The target was an Arabidopsis protein of the alpha/beta-hydrolase superfamily, possibly a single domain of it: MAASSSSNRADFVVQPKGEHRVTIVWLHDKDEHFSDSVQFVKNLNLNNIKWICPSLVLPTSRNKPEYNINHALYLTAERVANLFSDEPENVIKGVGGFGMGAAVALHFATSCALNHYTINPRVVVGISGWLSKAKSLKRSIEFASYEAPARAASQSILLTHGQRDHVPHLCGCGEEAAFILREAGFRDVRFLPFARFGPIAHEINRNVMVKSWLEEKLPLDVVLAKECLP

The starting binder was a 118-residue nanobody: QGQLVESGGGLVQPGGSLRLSCADAGDLFSLSIMAWYRQAPGKERELVARINKYGETDYADFVKGRFTISRDNAKSTLYLQMNSLKPEDTAMYYCARLDPRDKDEIYWGQGTRVTVSA

Structure prediction before any mutation:
């Protein structure tokens, strides 16, 4: 346990529609609020997923020596691990987020593969994130445990870029993260660069892609809609 | 950053025992994956044993049954109890750490020499 019940942790839970099969922690960006996370996950309109949308406090530029950023990612990932501690063992776990929240999600997922936690997420979604301090991730997985390569291989990871991906040569963080993950043995990594459309079409297309990808990877009941009726 | 300092190596006869210790000055010892590796002359470094923060362990096939890895989080110290030593166990033994903040760096000690000979 990284924190006591008196910590500054704040969470909002979106209860699953239908049977509780999956629990996903969704992480907002710096300068955002947990309500942004709640709005996003509700708009996906997916069955069977309990969403946990914590309120995150992440370092400002004034507190940005390199040690502070890595330490903040670690502390926030510890909090994510603790959010799963009361979740049923048979429920599929997932993690995702935007920007710095996506960086935390990737830090958490790779730590799970390394057996730093007993939990291992089935699905990981990073929107406009990055993978910090992981150039030698393959070596670290080989060091960590006999199980670590299999734990990495069992994760499904979606990386996509949000509104910061307005010029193709500026979307390198997601491409670099995908490369590092694949080299380290994450066998199911999908990188979907966003390149061509204005912010509104970008967000709609991104949300549809995330929804469709989660439906592909998770055992969810189909949400009935007009275009989906036989 | 802390240093890893191994001790407890030495010369022992076949069938003998040694206990290696590794003191870790780092601030995340209790949360880190810890390991013992060894390197015999002319050979590549190889895993001996490792232990995660939950006490779950892995042992190399050549070691199971003879060696036991353990950790004392209150003393920030990693141990390797080595029993039934064989001449092929002769090597430099290294303590190693991977902490949860930095996935790029495995920290290594300077090593302690174990020599098993009649």
């Amino acid at each position: 346990m990284a924190a006591s019940s008196s910590s500054n942790r704040a969470d909002f839970v979106v209860q699953p529609k239908g049977e509780h099969r999956v629990t996903i922690v969704w992480l907002h960006d710096k300068d955002e609020h947990f309500s942004d996370s709640v709005q996003f996950v509700k708009n996906l309109n997916l069955n069977n997923i309990k969403w946990i949308c914590p309120s995150l406090v992440l370092p400002t530029s004034r507190n940005k020596p390199e040690y502070n950023i890595n330490h903040a990612l670690y502390l926030t990932a510890e909090r994510v691990a603790n959010l799963f501690s009361d979740e049923p063992e048979n429920v599929i776990k997932g993690v995702g987020g935007f920007g710095m929240g996506a960086a935390v999600a990737l830090h958490f997922a790779t730590s799970c593969a390394l057996n730093h936690y007993t939990i291992n997420p089935r699905v990981v979604v990073g929107i406009s994130g990055w993978l910090s301090k992981a150039k030698s991730l393959k070596r670290s997985i080989e060091f960590a445990s006999y199980e670590a390569p299999a734990r990495a291989a069992s994760q499904s990871i979606l990386l996509t870029h949000g509104q910061r991906d307005h010029v193709p040569h500026l979307c390198g963080c997601g491409e670099e993260a995908a490369f590092i993950l694949r080299e380290a043995g994450f066998r199911d990594v999908r990188f979907l660069p966003f390149a061509r459309f204005g912010p509104i079409a970008h967000e709609i297309n991104r949300n549809v892609m995330v929804k469709s990808w989660l439906e592909e990877k998770l055992p969810l009941d189909v949400v009935l809609a007009k275009e989906c009726l036989p | 950053q802390g240093q890893l300092v191994e001790s407890g190596g030495g010369l022992v006869q076949p069938g003998g025992s040694l206990r290696l210790s590794c003191a870790d000055a780092g601030d995340l010892f209790s949360l880190s994956i810890m390991a013992w590796y060894r390197q015999a002359p002319g050979k590549e470094r190889e895993l001996v044993a490792r232990i995660n923060k939950y006490g779950e362990t892995d042992y190399a096939d050549f070691v199971k049954g003879r060696f036991t890895i353990s950790r004392d989080n209150a003393k920030s110290t990693l141990y390797l109890q080595m029993n039934s030593l064989k001449p092929e166990d002769t090597a430099m033994y290294y303590c190693a750490r991977l902490d949860p903040r930095d996935k790029d760096e495995i920290y290594w000690g300077q090593g302690t020499r174990v020599t098993v000979s009649a």

The site spanned helices and loops of the target. Its Phe143 lay against the nanobody's CDR loops and framework, its Tyr146 and His116 met residues in and around CDR2, and CDR3 reached from target Tyr74 across Leu114 to the stretch between Lys133 and Ser140. Numbering runs sequentially along each chain and follows no antibody scheme. All structures and outcomes here were computed, and none was checked by experiment.

The first step put lysine in place of Tyr59 in CDR2, and predicted affinity increased. Both residues hydrogen-bonded to target Tyr146 through their backbone, so the contacts did not explain the gain. The Lys59 variant became the incumbent, the best design so far and the base for further mutations.

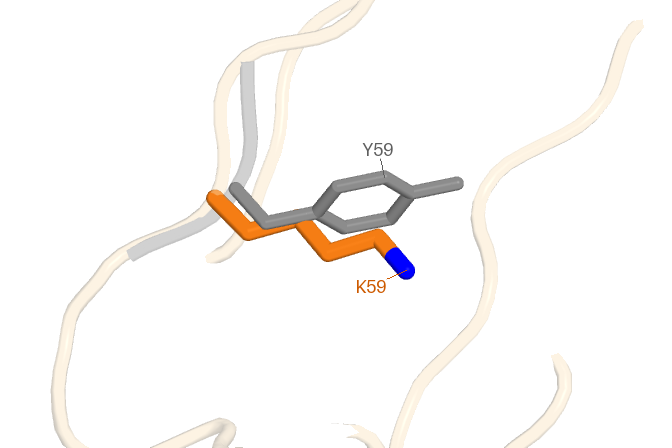
Lysine (orange) in place of binder Tyr59 (gray), with no target residue, blue in other close-ups, near enough to be drawn. In every panel, a dashed line is a polar contact in that particular model; the text goes by what most predictions agree on, which may be fewer bonds.

Tyrosine in place of Ile33 in CDR1, with tryptophan in place of Asp104 in CDR3, was predicted to be strongly deleterious. Asp104 had hydrogen-bonded to the target backbone from Ala134 to Ser136, whereas the tryptophan lay against target His107, Ser111, Leu114 and His116. Tyr33 added hydrogen bonds to the target backbone, but the binder lost some packing on target Tyr117, Phe143 and Tyr146. The two bulky rings may have found new contacts at the expense of the wider fit, and neither was kept.

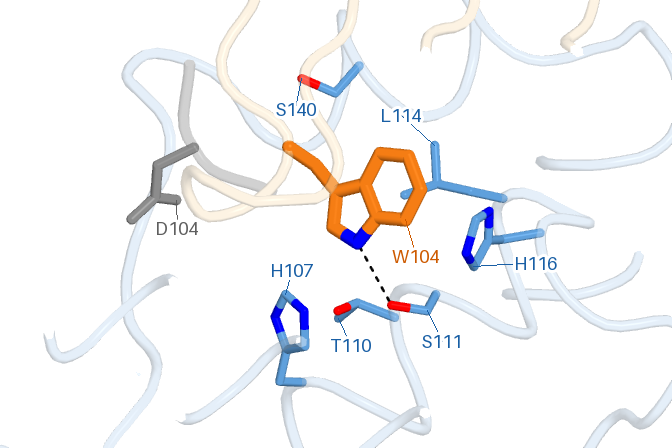
Tryptophan in place of binder Asp104 near target His107, Ser111, Leu114 and His116, with the old binder laid onto the new pose.

Next came glutamine in place of Tyr54 in CDR2 and tyrosine in place of Asp104, and predicted affinity decreased sharply. Neither new residue held a steady contact, so the packing of Tyr54 on target Tyr117 and Thr118 vanished along with the aspartate's hydrogen bonds. The nanobody also shifted on the target. The cost could not be assigned to either mutation alone, and the incumbent stood.

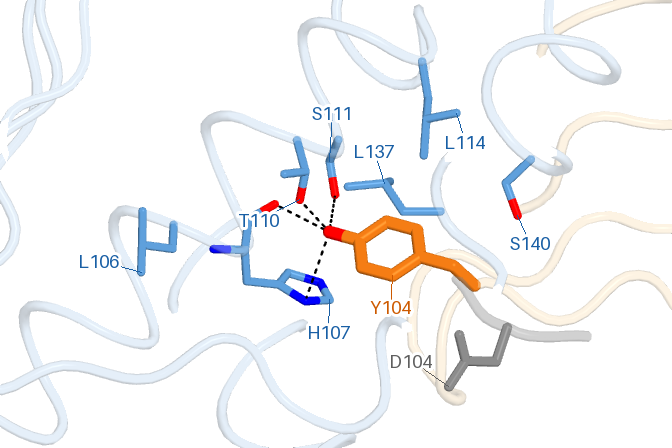
Tyrosine in place of binder Asp104, with target residues including His107, Thr110, Leu114 and Leu137.

Leucine in place of Asn52 in CDR2, together with asparagine in place of Arg101 in CDR3, brought a large decrease in predicted affinity. Asn52 had only grazed target Asn115, while Arg101 had rested against target His71 and Tyr74. A short asparagine might not reach those rings, but the variant could not be placed reliably on the target, leaving that a conjecture. Both mutations were dropped.

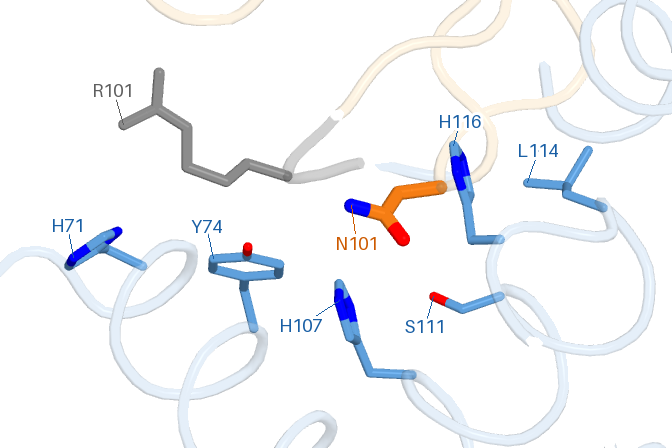
Asparagine in place of binder Arg101, laid onto the earlier design's pose, with target His71, Tyr74 and His107 among the residues drawn.

Isoleucine in place of Lys103 in CDR3 was predicted to be beneficial. The lysine had hydrogen-bonded to target His107 and Ser111 while lying along Leu114 and Leu137. Isoleucine gave up those bonds, packed against target His107 and Leu114, and retained the backbone bond to Ser140. This partly nonpolar patch plausibly preferred a side chain with no charge to bury. Elsewhere, binder Leu28 reached target Tyr74 and binder Glu105 paired with target Lys133, although binder Asp104 lost some hydrogen bonding. Ile103 was carried forward.

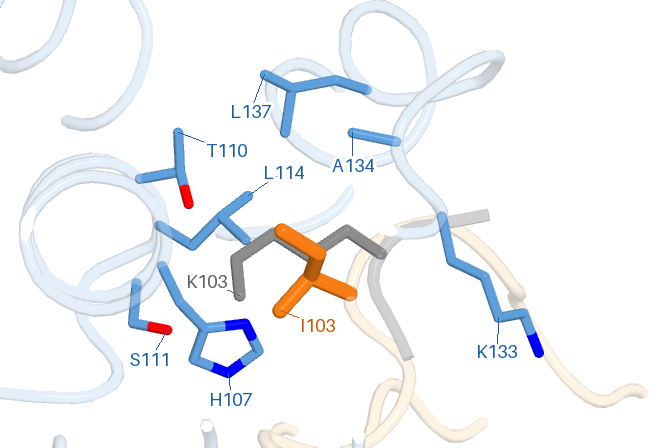
Isoleucine in place of binder Lys103, among target His107, Thr110, Ser111, Leu114 and Leu137.

With arginine in place of Lys53 in CDR2 and tyrosine in place of Asp102 in CDR3, predicted affinity increased. Arg53 kept the bond to the backbone of target His116, packed against Tyr117 and formed a salt bridge with Glu78, which the lysine had made in the starting design but not in the incumbent. Its longer, flatter side chain may have spanned these partners more easily. Position 102 traded a salt bridge with target Lys133 for packing on Asn70, and binder Glu105 also let go of that lysine. Meanwhile binder Leu31 met target Tyr74, and Ile103 gained target Thr110 and Leu137. Both mutations entered the incumbent, their separate shares unknown.

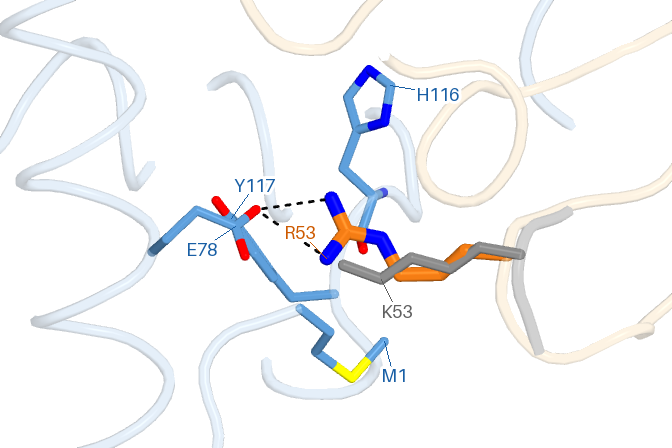
Arginine in place of binder Lys53, with target Glu78, His116 and Tyr117.

The next step set threonine in place of Pro100 in CDR3, which was predicted to be deleterious. Proline had packed against target Tyr74 and His116. Threonine gained a hydrogen bond to His116 but left Tyr74, as did binder Leu28 and Leu31. The rigid proline ring may have held the loop in a shape that supported this cluster, and it stayed.

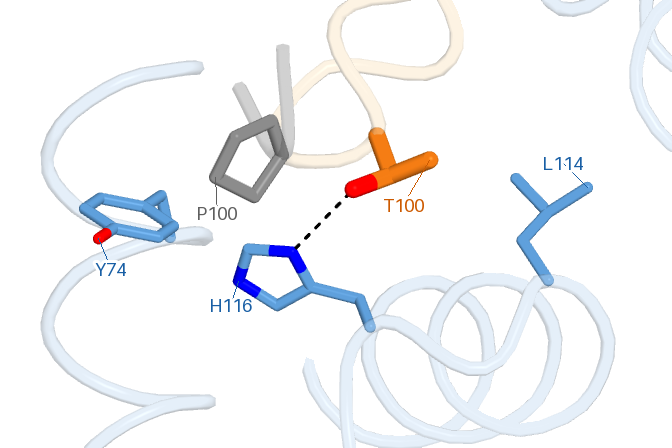
Threonine in place of binder Pro100, beside target Tyr74, Leu114 and His116.

Putting lysine back in place of Ile103 decreased predicted affinity greatly. The isoleucine had been nestled against target Thr110, Leu114, Ala134 and Leu137, and without it no dependable binding arrangement emerged. This supported a nonpolar preference here. Since earlier designs had accommodated lysine, the size of the penalty probably depended on the mutations made since. Ile103 remained.

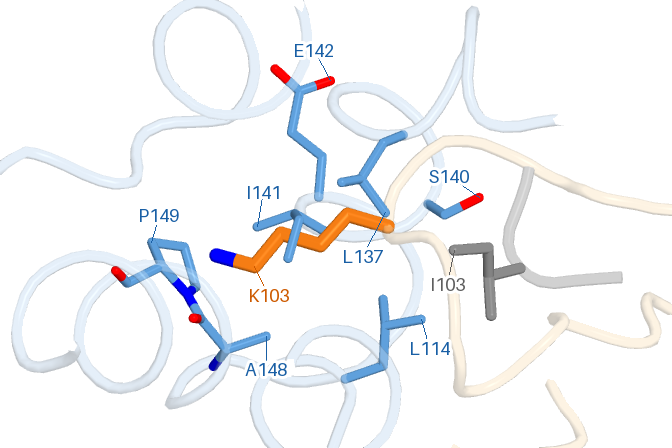
Lysine in place of binder Ile103, laid onto the earlier design's pose, near target Leu114, Leu137 and Ser140.

Lysine in place of Asp58 in CDR2 was predicted to be highly deleterious. The aspartate had packed against target Tyr146 and hydrogen-bonded to its backbone. Lysine is longer, oppositely charged and unable to accept a hydrogen bond with its charged tip, which could account for the loss, though the modelled complex was too uncertain to show it. The incumbent kept Asp58.

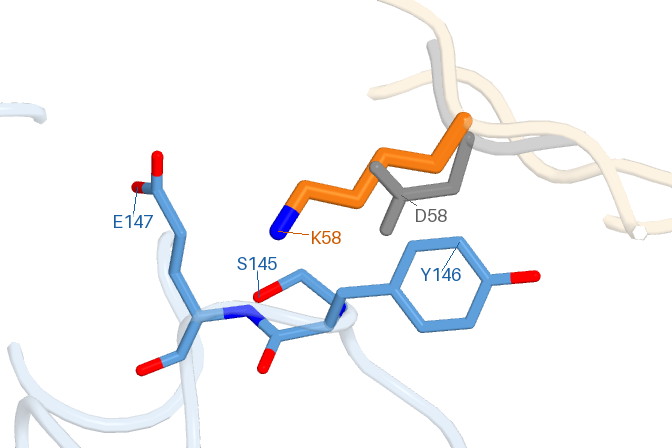
Lysine in place of binder Asp58, laid onto the earlier design's pose, with target Ser145, Tyr146 and Glu147.

Tyrosines in place of both Ile33 and Asp104 produced a steep decrease in predicted affinity. Tyr33 hydrogen-bonded to the target backbone from Leu114 to His116, and Tyr104 exchanged the aspartate's bond to the backbone of target Lys135 for one to Thr110. However, binder Leu31, Leu47 and Arg53 lost their packing on target Tyr74, Tyr146 and Tyr117, respectively. As in the earlier pairing at these positions, local gains came with losses elsewhere, and the variant was set aside.

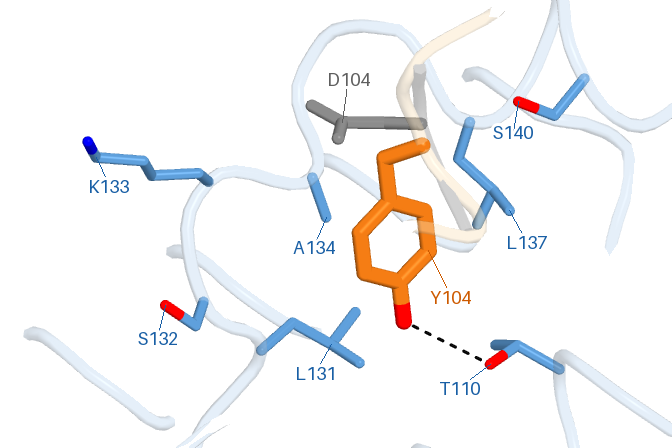
Tyrosine in place of binder Asp104, with target Thr110, Lys133, Ala134 and Leu137.

Tryptophan in place of Leu98 in CDR3 was predicted to be deleterious. Leucine had sat between target Leu114, Ser140 and Phe143. Tryptophan hydrogen-bonded to Ser140 and covered Phe143 and Ala144, but binder Ile33 and Ala35 lost contact with Phe143. The larger ring seemed to crowd out its own neighbours, and Leu98 was retained.

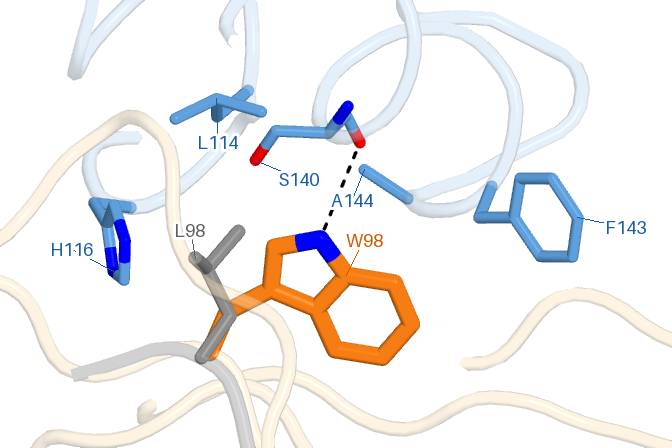
Tryptophan in place of binder Leu98, near target Leu114, Ser140, Phe143 and Ala144.

Restoring tyrosine in place of Lys59 was predicted to be neutral. The backbone bond to target Tyr146 again survived the exchange. Lysine's earlier advantage was no longer evident in this background, for reasons the contacts did not reveal, and the incumbent was left as it was.

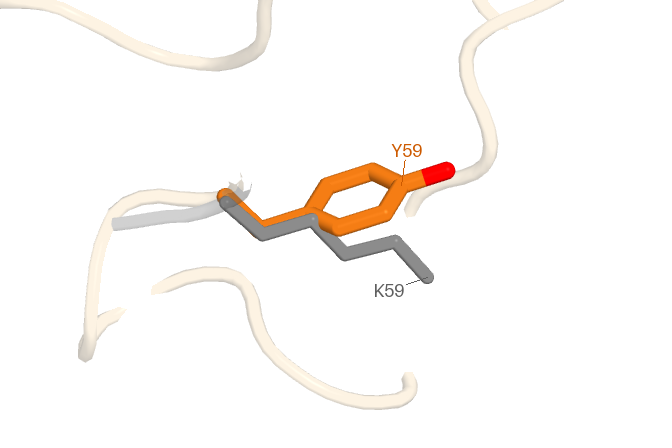
Tyrosine in place of binder Lys59, with no target residue close enough to be drawn.

Methionine in place of Arg101 and serine in place of Ile106, both in CDR3, decreased predicted affinity severely. Arg101 had lain against target His71 and Tyr74, and Ile106 against target Arg139 and Phe143. A small polar serine would be expected to cover less of that surface, and methionine lacks arginine's charge for interacting with aromatic rings. With no reliable model of the complex, either could have been responsible, and neither was adopted.

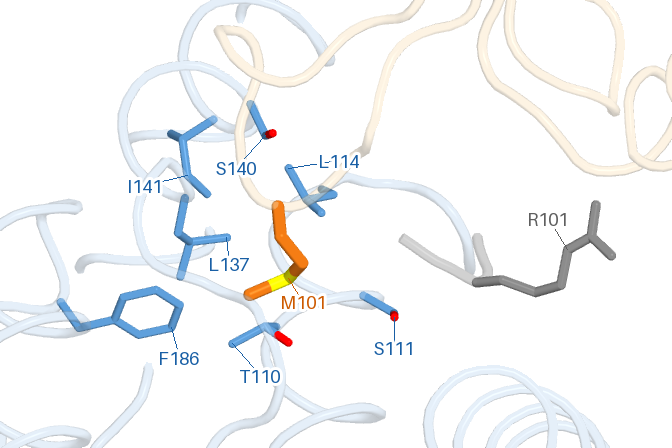
Methionine in place of binder Arg101, laid onto the earlier design's pose, with target Thr110, Leu114, Leu137 and Ser140.

In CDR1, arginine in place of Leu31 with threonine in place of Ile33 left predicted affinity about unchanged. Arg31 swapped packing on target Tyr74 for a salt bridge with Glu78. The smaller Thr33 held on to target Phe143 but lost His116 and Ala144, while binder Leu98 picked up His116. Gains and losses may have cancelled, and the incumbent was not replaced.

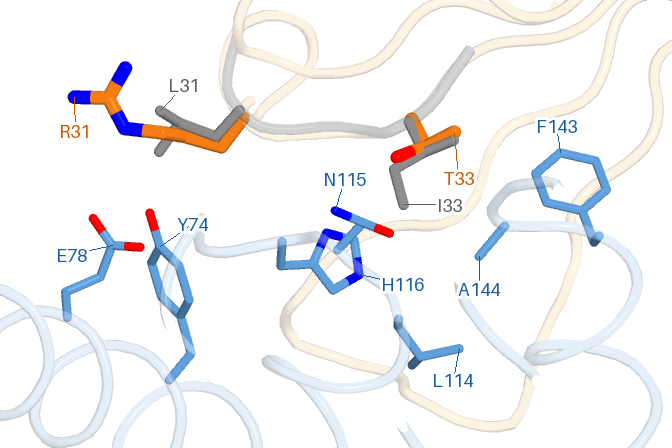
Threonine in place of binder Ile33 and arginine in place of Leu31, with target Tyr74, Glu78, His116 and Phe143.

The best design overall carried Arg53, Lys59, Tyr102 and Ile103, had a confidently modelled interface, and was predicted to bind far better than the start: QGQLVESGGGLVQPGGSLRLSCADAGDLFSLSIMAWYRQAPGKERELVARINRYGETDKADFVKGRFTISRDNAKSTLYLQMNSLKPEDTAMYYCARLDPRYIDEIYWGQGTRVTVSA

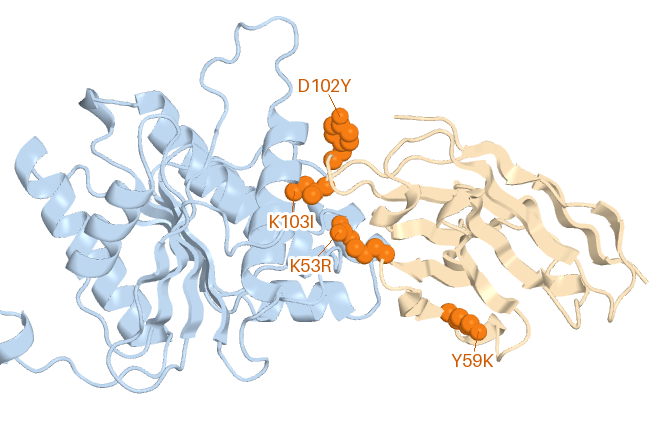
The whole final complex, with the target pale blue, the binder pale orange and side chains that differ from the start as orange spheres.

The predictions favored a binder that surrounded target Phe143 with closely fitting, mostly nonpolar side chains: Ile33, Ala35, Tyr37, Ala96, Leu98 and Ile106. Target Tyr146 was held by binder Leu47, Arg50 and Asp58, where the short hydrogen-bond acceptor was much preferred to lysine, and by the backbone of position 59, which accepted lysine or tyrosine. In CDR3, single mutations supported a nonpolar residue at 103, facing target Leu114 and Leu137, and proline at 100, beside target Tyr74. Arginine at 53, reaching target Glu78, and tyrosine at 102 were favored as a pair.

The predictions disfavored lysine at binder positions 58 and 103, tryptophan at 98 and threonine at 100. Every variant with an aromatic residue at 33 or 104, or without Arg101, also fared much worse, although none of those changes was tried alone. New hydrogen bonds repeatedly failed to raise predicted affinity when existing packing on the target's aromatic residues was lost.